Design review of a minibinder against a bacterial regulatory protein

An arginine stands out at this site on the target, a bacterial regulatory protein: it carries a positive charge in the middle of an otherwise nonpolar run of prolines, leucine and phenylalanine. The binder is a 94-residue minibinder. All structures and outcomes described here are computed predictions, and none has been checked by experiment.

Target sequence: MDMTKQAVKKALKLETDAELARFFGIGRWAVGQWKDEKPIPPLRQFQARDLRPDVFGPPPAKKRRKAA

Starting binder: SLEPGMSITGVRKPDGSSLFALQVKLSDEEAVLIYARKRDGKVTLLRSERVPADTLPDEVLGKIMAELGIPYRAVEIVSQAELEEVAREIRALQ

The predicted pose of the binder on its target:
Amino acid sequence: MDMTKQAVKKALKLETDAELARFFGIGRWAVGQWKDEKPIPPLRQFQARDLRPDVFGPPPAKKRRKAA
Amino acid sequence: SLEPGMSITGVRKPDGSSLFALQVKLSDEEAVLIYARKRDGKVTLLRSERVPADTLPDEVLGKIMAELGIPYRAVEIVSQAELEEVAREIRALQ
């Protein structure tokens, strides 16, 4: 999934920056700086997958040995 | 809560210390980005720099983590309540 601000809001069924800020536990001003069509910061992409793997899929497990 | 034009993010590392990036907007075009560390309850300013106003503290913090070799899965996201407290502490140290 391409995790743009717009796509994340849609996937979480959120309409406002305030709601999205509450999801991430950060200030509305921080979310307000994100552009709708650009990917959200990579740290937030990881956070979103950690909080809602059912919506976004699990976080990548890159630097570990194969532990399926 | 934070003043308008201020944005902060932070992570807690496995060793118990935390790293923060506070953005303070100066104008429509320029901001100051202030890096800080919290260890054993004490906030220490590391440095500051002028940046374009559209610089995202979350991206900058992620870049610093990459430079330090800290993977995203190794940190916890600092709560909003602590972020607001630390932002006030950073401003008081300036």

That arginine is target R44, and at the start it forms a salt bridge with binder D58 and a hydrogen bond with binder T9. Binder Y72, R73 and I77 cover the neighbouring target residues P42, L43, F46 and Q47, while binder P4, S7 and L56 lie along the target's stretch from W29 to W34. Each trial modifies the incumbent, the best design so far, and is judged against it. All substitutions are in the binder.

Trial 1 makes T9W, and predicted affinity decreases. The threonine, on the first strand, hydrogen-bonds to target R44. Tryptophan lacks its hydroxyl and may be too bulky here, though the variant has no reliable pose to confirm this.

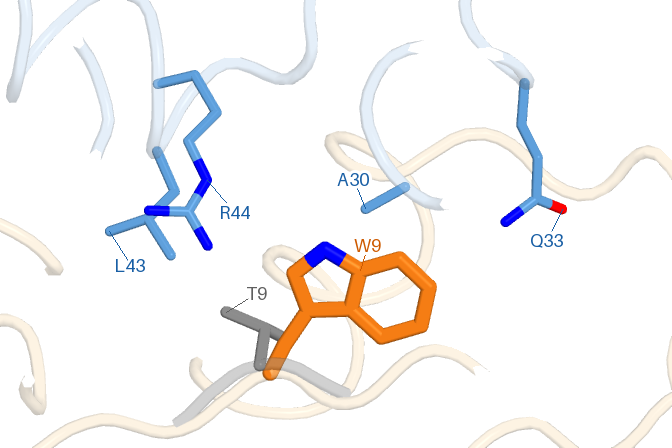
T9W overlaid on the incumbent's pose, with the old side chain gray, the new one orange, and target A30, Q33, L43 and R44 blue. Here and below, any dashes link polar atoms that lie close in one sampled model; the text goes by what most predictions agree on, which may be fewer bonds.

In trial 2, I77T is predicted to bind more weakly. This loop isoleucine rests against target L43 and Q47. The variant cannot be placed with confidence, but a smaller, more polar side chain plausibly covers that surface less well.

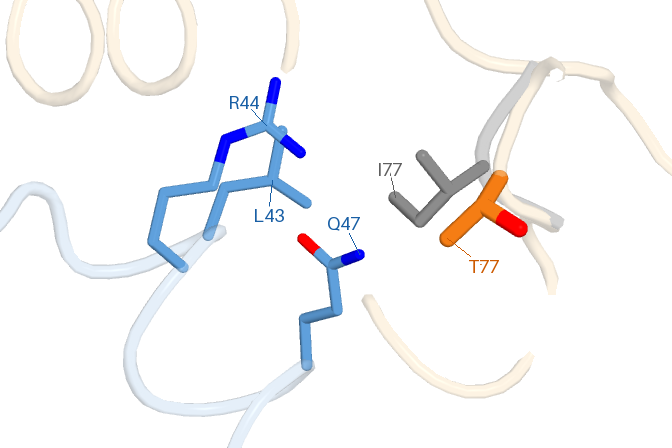
I77T overlaid on the incumbent's pose, near target L43, R44 and Q47.

Trial 3, L56P, underperforms by a wide margin in silico. The leucine, in the loop before the first helix, lies against target Q33 and W34, and no dependable complex emerges with proline. Proline probably gives up that packing and may also bend the backbone leading to binder D58.

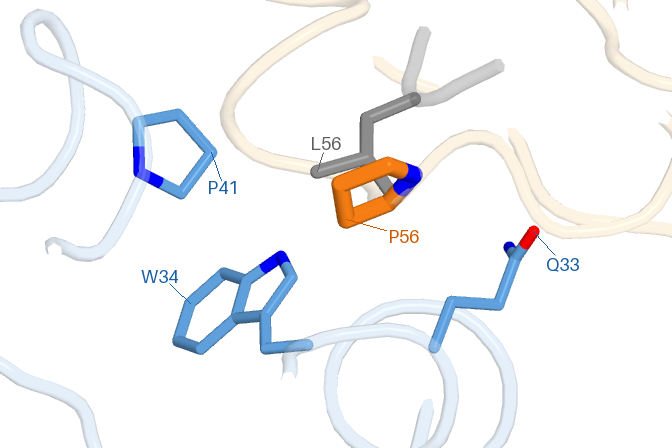
L56P overlaid on the incumbent's pose, near target Q33, W34 and P41.

With L56F+I77V in trial 4, predicted affinity decreases sharply. The pair enlarges the side chain facing target Q33 and W34 and shortens the one facing L43 and Q47. Crowding at the first spot or a gap at the second could be responsible, but the pose is uncertain and the effects cannot be separated.

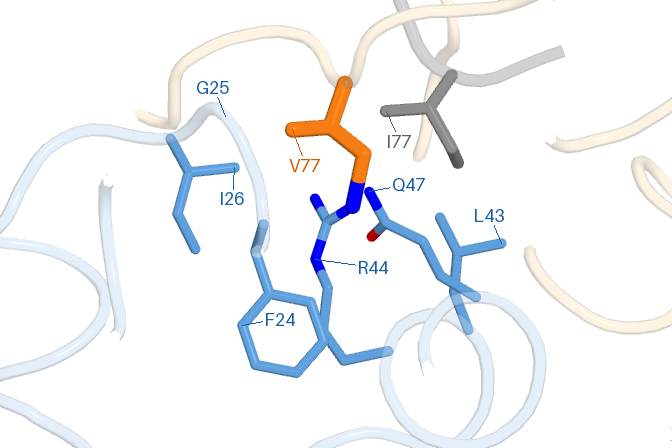
I77V, with target residues including I26, L43, R44 and Q47.

Trial 5 introduces L83K, which is expected to be a much weaker binder. The leucine, on the second helix, has no persistent target contact, and the variant has no trustworthy pose, so contacts do not explain the result. A charge here might disturb the binder's own packing or be repelled by the target's arginines.

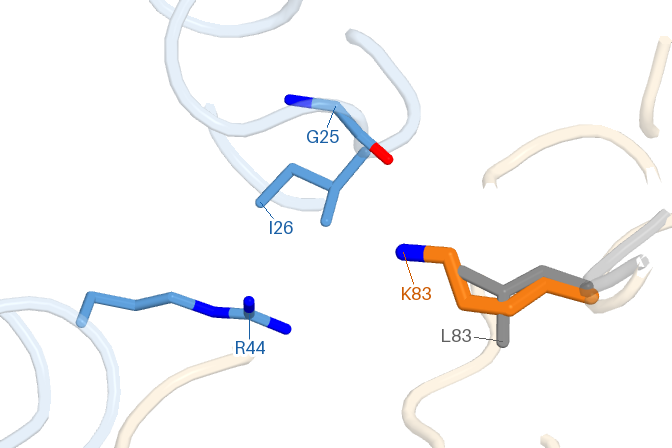
L83K overlaid on the incumbent's pose, near target G25, I26 and R44.

I77H, in trial 6, leaves predicted affinity about the same. Histidine keeps the contact with target Q47 but loses L43. Elsewhere, the backbone of binder T55 replaces binder Q23 as a hydrogen-bond partner of target Q33, and binder Q80 meets target G25. These shifts may offset one another, and the starting design remains the incumbent.

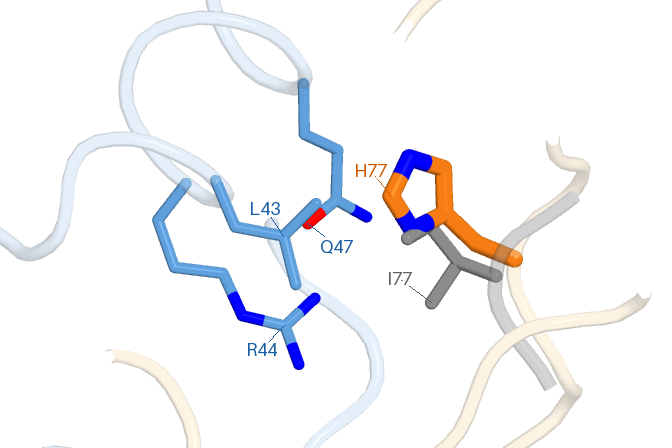
I77H beside target L43, R44 and Q47.

Trial 7 makes L83V, which is predicted to bind more tightly. Neither side chain holds a steady target contact in this comparison, so the cause is unclear. A smaller nonpolar residue may let the second helix settle more comfortably. L83V is carried forward.

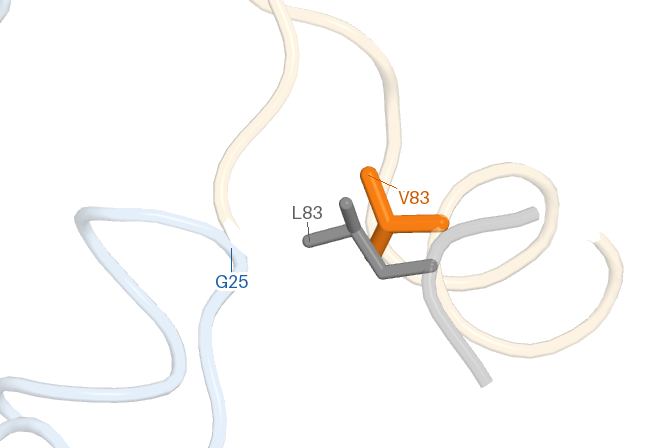
L83V near target G25.

In trial 8, D58N is predicted to bind far more weakly. The aspartate, on the first helix, sits against target P41 and R44 and forms the salt bridge with R44. Asparagine is nearly the same size but neutral, and yields no reliable pose, which points to the charge as the important feature.

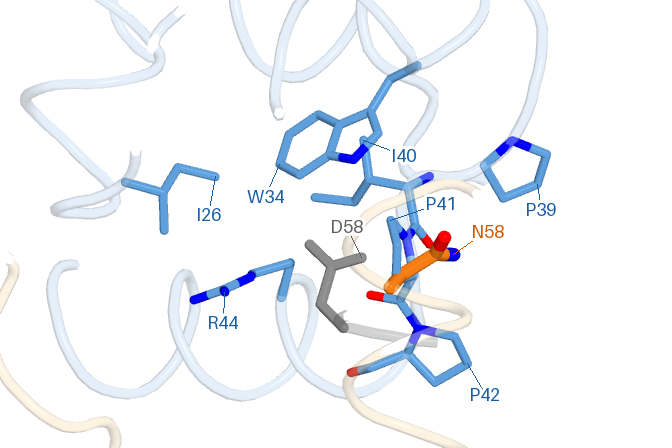
D58N overlaid on the incumbent's pose, among target residues including W34, P41 and R44.

Trial 9 combines D58S+I77V and underperforms badly in silico. Serine cannot form the salt bridge to target R44, and valine offers less surface to target L43 and Q47. The complex is too uncertain to inspect. Given D58N, the lost charge could suffice, but the valine's share is unknown.

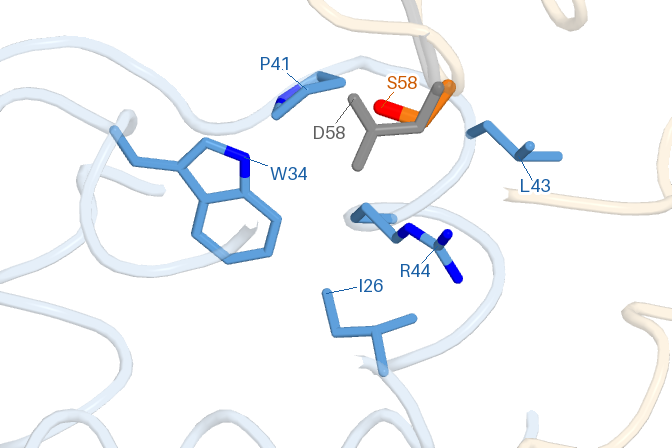
D58S overlaid on the incumbent's pose, among target residues including P41, L43 and R44.

M65R+R73Y, in trial 10, is expected to give a far weaker binder. Binder M65, on the first helix, only grazes target L43, while binder R73, in a loop, leans on target F46 and A61. A new charge beside a nonpolar patch or a poorly fitting ring could be at fault, but no dependable pose distinguishes them.

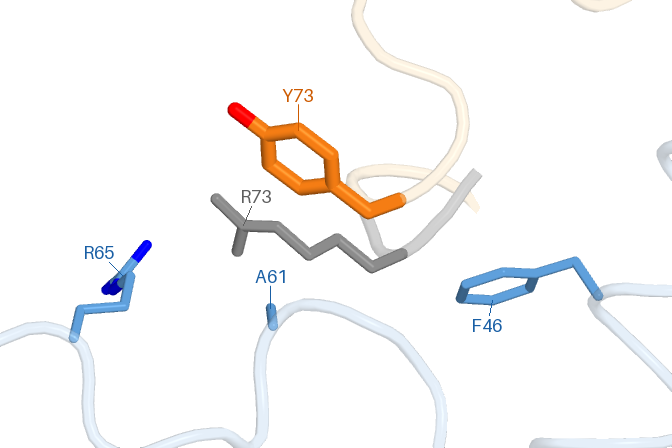
R73Y overlaid on the incumbent's pose, near the target's F46, A61 and R65.

Trial 11 makes I77W+Q80L, and predicted affinity increases greatly. Tryptophan retains target L43 and Q47, extends to F46 and L51, and hydrogen-bonds to D50. Its broad ring and NH donor seem well suited to a nonpolar patch with an acidic edge. Position 80, on the second helix, moves from target I26 to R22. The first strand also engages more closely: binder S7 takes over from Q23 in hydrogen bonding to target Q33, binder I8 pairs backbone to backbone with target G27, and binder T9 meets target I26. This trial alone cannot divide the credit, and both substitutions join the incumbent.

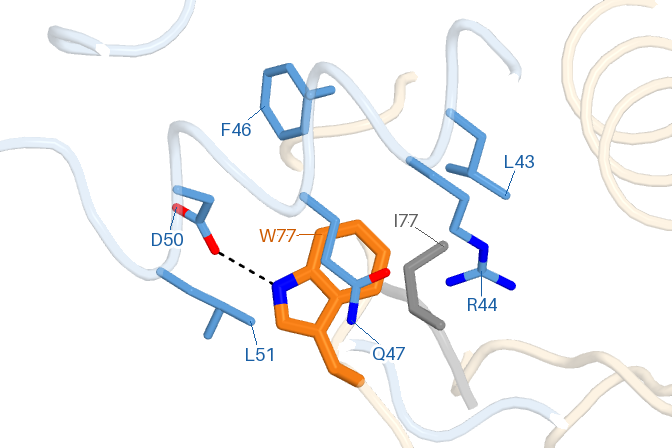
I77W with target L43, R44, F46, Q47, D50 and L51.

In trial 12, L2E outperforms the incumbent in silico. The leucine, in the N-terminal loop, has no lasting target contact, whereas glutamate lies along target R28 and forms a salt bridge with it. The backbone of binder E3 also gains a hydrogen bond to target W29. The charge pairing plausibly helps anchor this end of the chain, and L2E is kept.

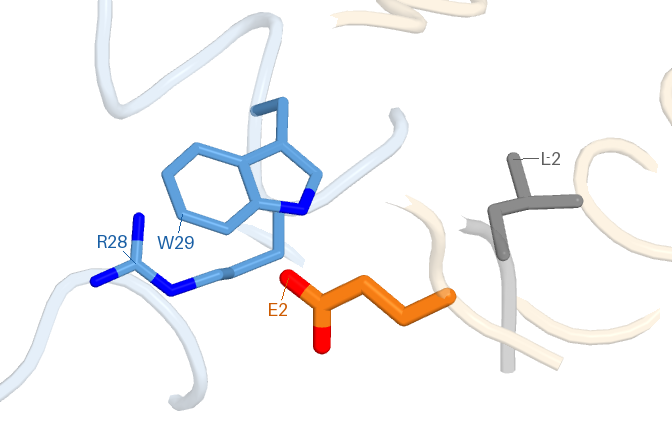
L2E beside target R28 and W29.

Trial 13, M6E, performs about equally in silico. Methionine and glutamate alike only brush target W29 from the first strand. Binder V11 gains contact with target L43, while binder E2 loses its salt bridge to target R28. The substitution is not adopted.

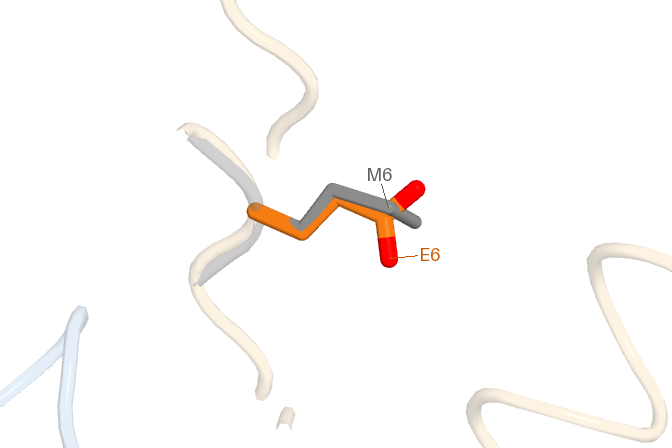
M6E, with no target residue close enough to be drawn.

Predicted affinity holds roughly steady with L80E in trial 14. Leucine touches target A21 and R22, while glutamate keeps only R22, without forming a salt bridge. Binder E2 also loses its packing against target R28. Position 80 appears to tolerate either chemistry, and the leucine stays.

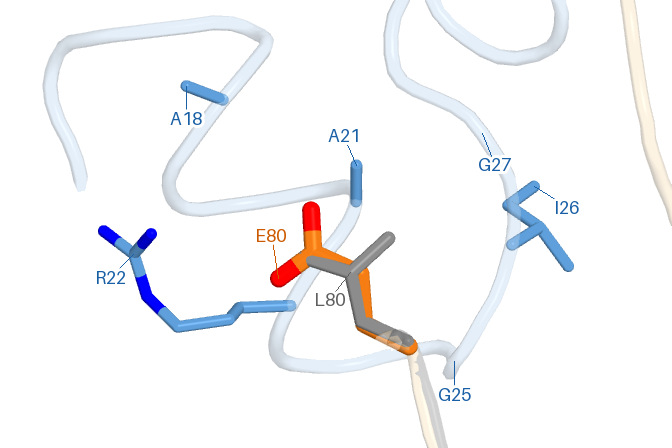
L80E, with target residues including A21, R22 and I26.

Trial 15 pairs T9E+D58W, and the variant is predicted to bind much more weakly. Both original residues bond to target R44, with T9 also touching target I26 and D58 touching target P41. No credible pose results. An acid at position 9 evidently does not rescue a design with tryptophan at 58, although either substitution could be harmful.

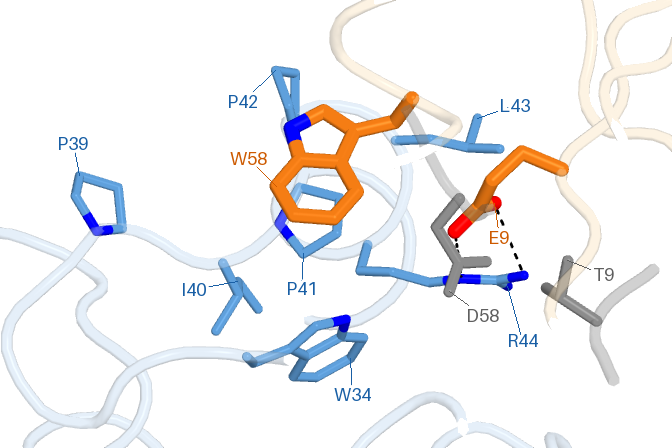
T9E+D58W, with target residues including W34, P41, L43 and R44.

In trial 16, R73A is expected to bind about as well as the incumbent. Arginine rests on target F46, whereas alanine only skims F46 and A61, so the long side chain seems dispensable. Binder E2 also loses its hold on target R28, suggesting that this contact is fragile and may not fully explain the benefit of L2E. The incumbent is unchanged.

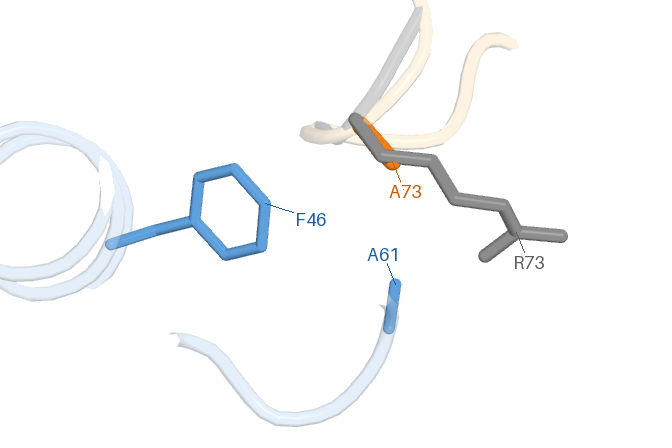
R73A near target F46 and A61.

Trial 17 makes W77L, and predicted affinity decreases steeply. Leucine still meets target L43 and Q47 but gives up F46, L51 and the hydrogen bond to D50. Binder E2 and E3 also lose their contacts with target R28 and W29. Hydrophobicity alone seems unable to match the indole's reach and donor group, which supports a major role for tryptophan in trial 11. W77 stays.

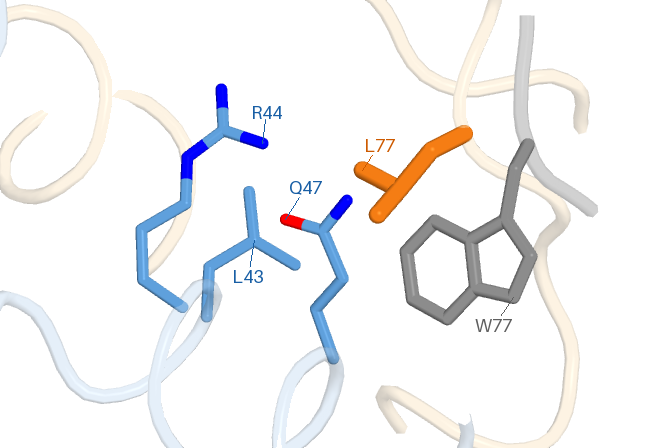
W77L with the incumbent overlaid on the variant's pose, near target L43, R44 and Q47.

The best design overall is the incumbent from trial 12, carrying L2E+I77W+Q80L+L83V. It is predicted to bind far more tightly than the starting design, and its interface is modelled with confidence.

Final binder: SEEPGMSITGVRKPDGSSLFALQVKLSDEEAVLIYARKRDGKVTLLRSERVPADTLPDEVLGKIMAELGIPYRAVEWVSLAEVEEVAREIRALQ

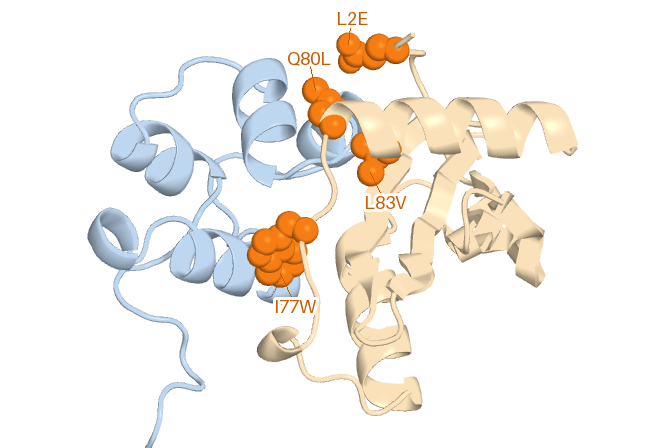
The final complex, with the target pale blue, the binder pale orange, and the side chains of L2E, I77W, Q80L and L83V as orange spheres.

For this target, the predictions favor an aspartate at binder position 58 to pair with target R44, supported by a small hydrogen-bonding threonine at 9. They favor tryptophan at 77, spanning target L43, F46, Q47 and L51 and bonding to D50, and leucine at 56 against target Q33 and W34. Glutamate at 2, facing target R28, helps, as does valine at 83, which touches target G25 and I26 in the final model. Binder positions 6, 73 and 80 each tolerate the single substitution tried there. The predictions argue against neutralizing 58, shrinking 77, or placing tryptophan at 9, proline at 56 or lysine at 83, and they disfavor M65R+R73Y and L56F+I77V as pairs.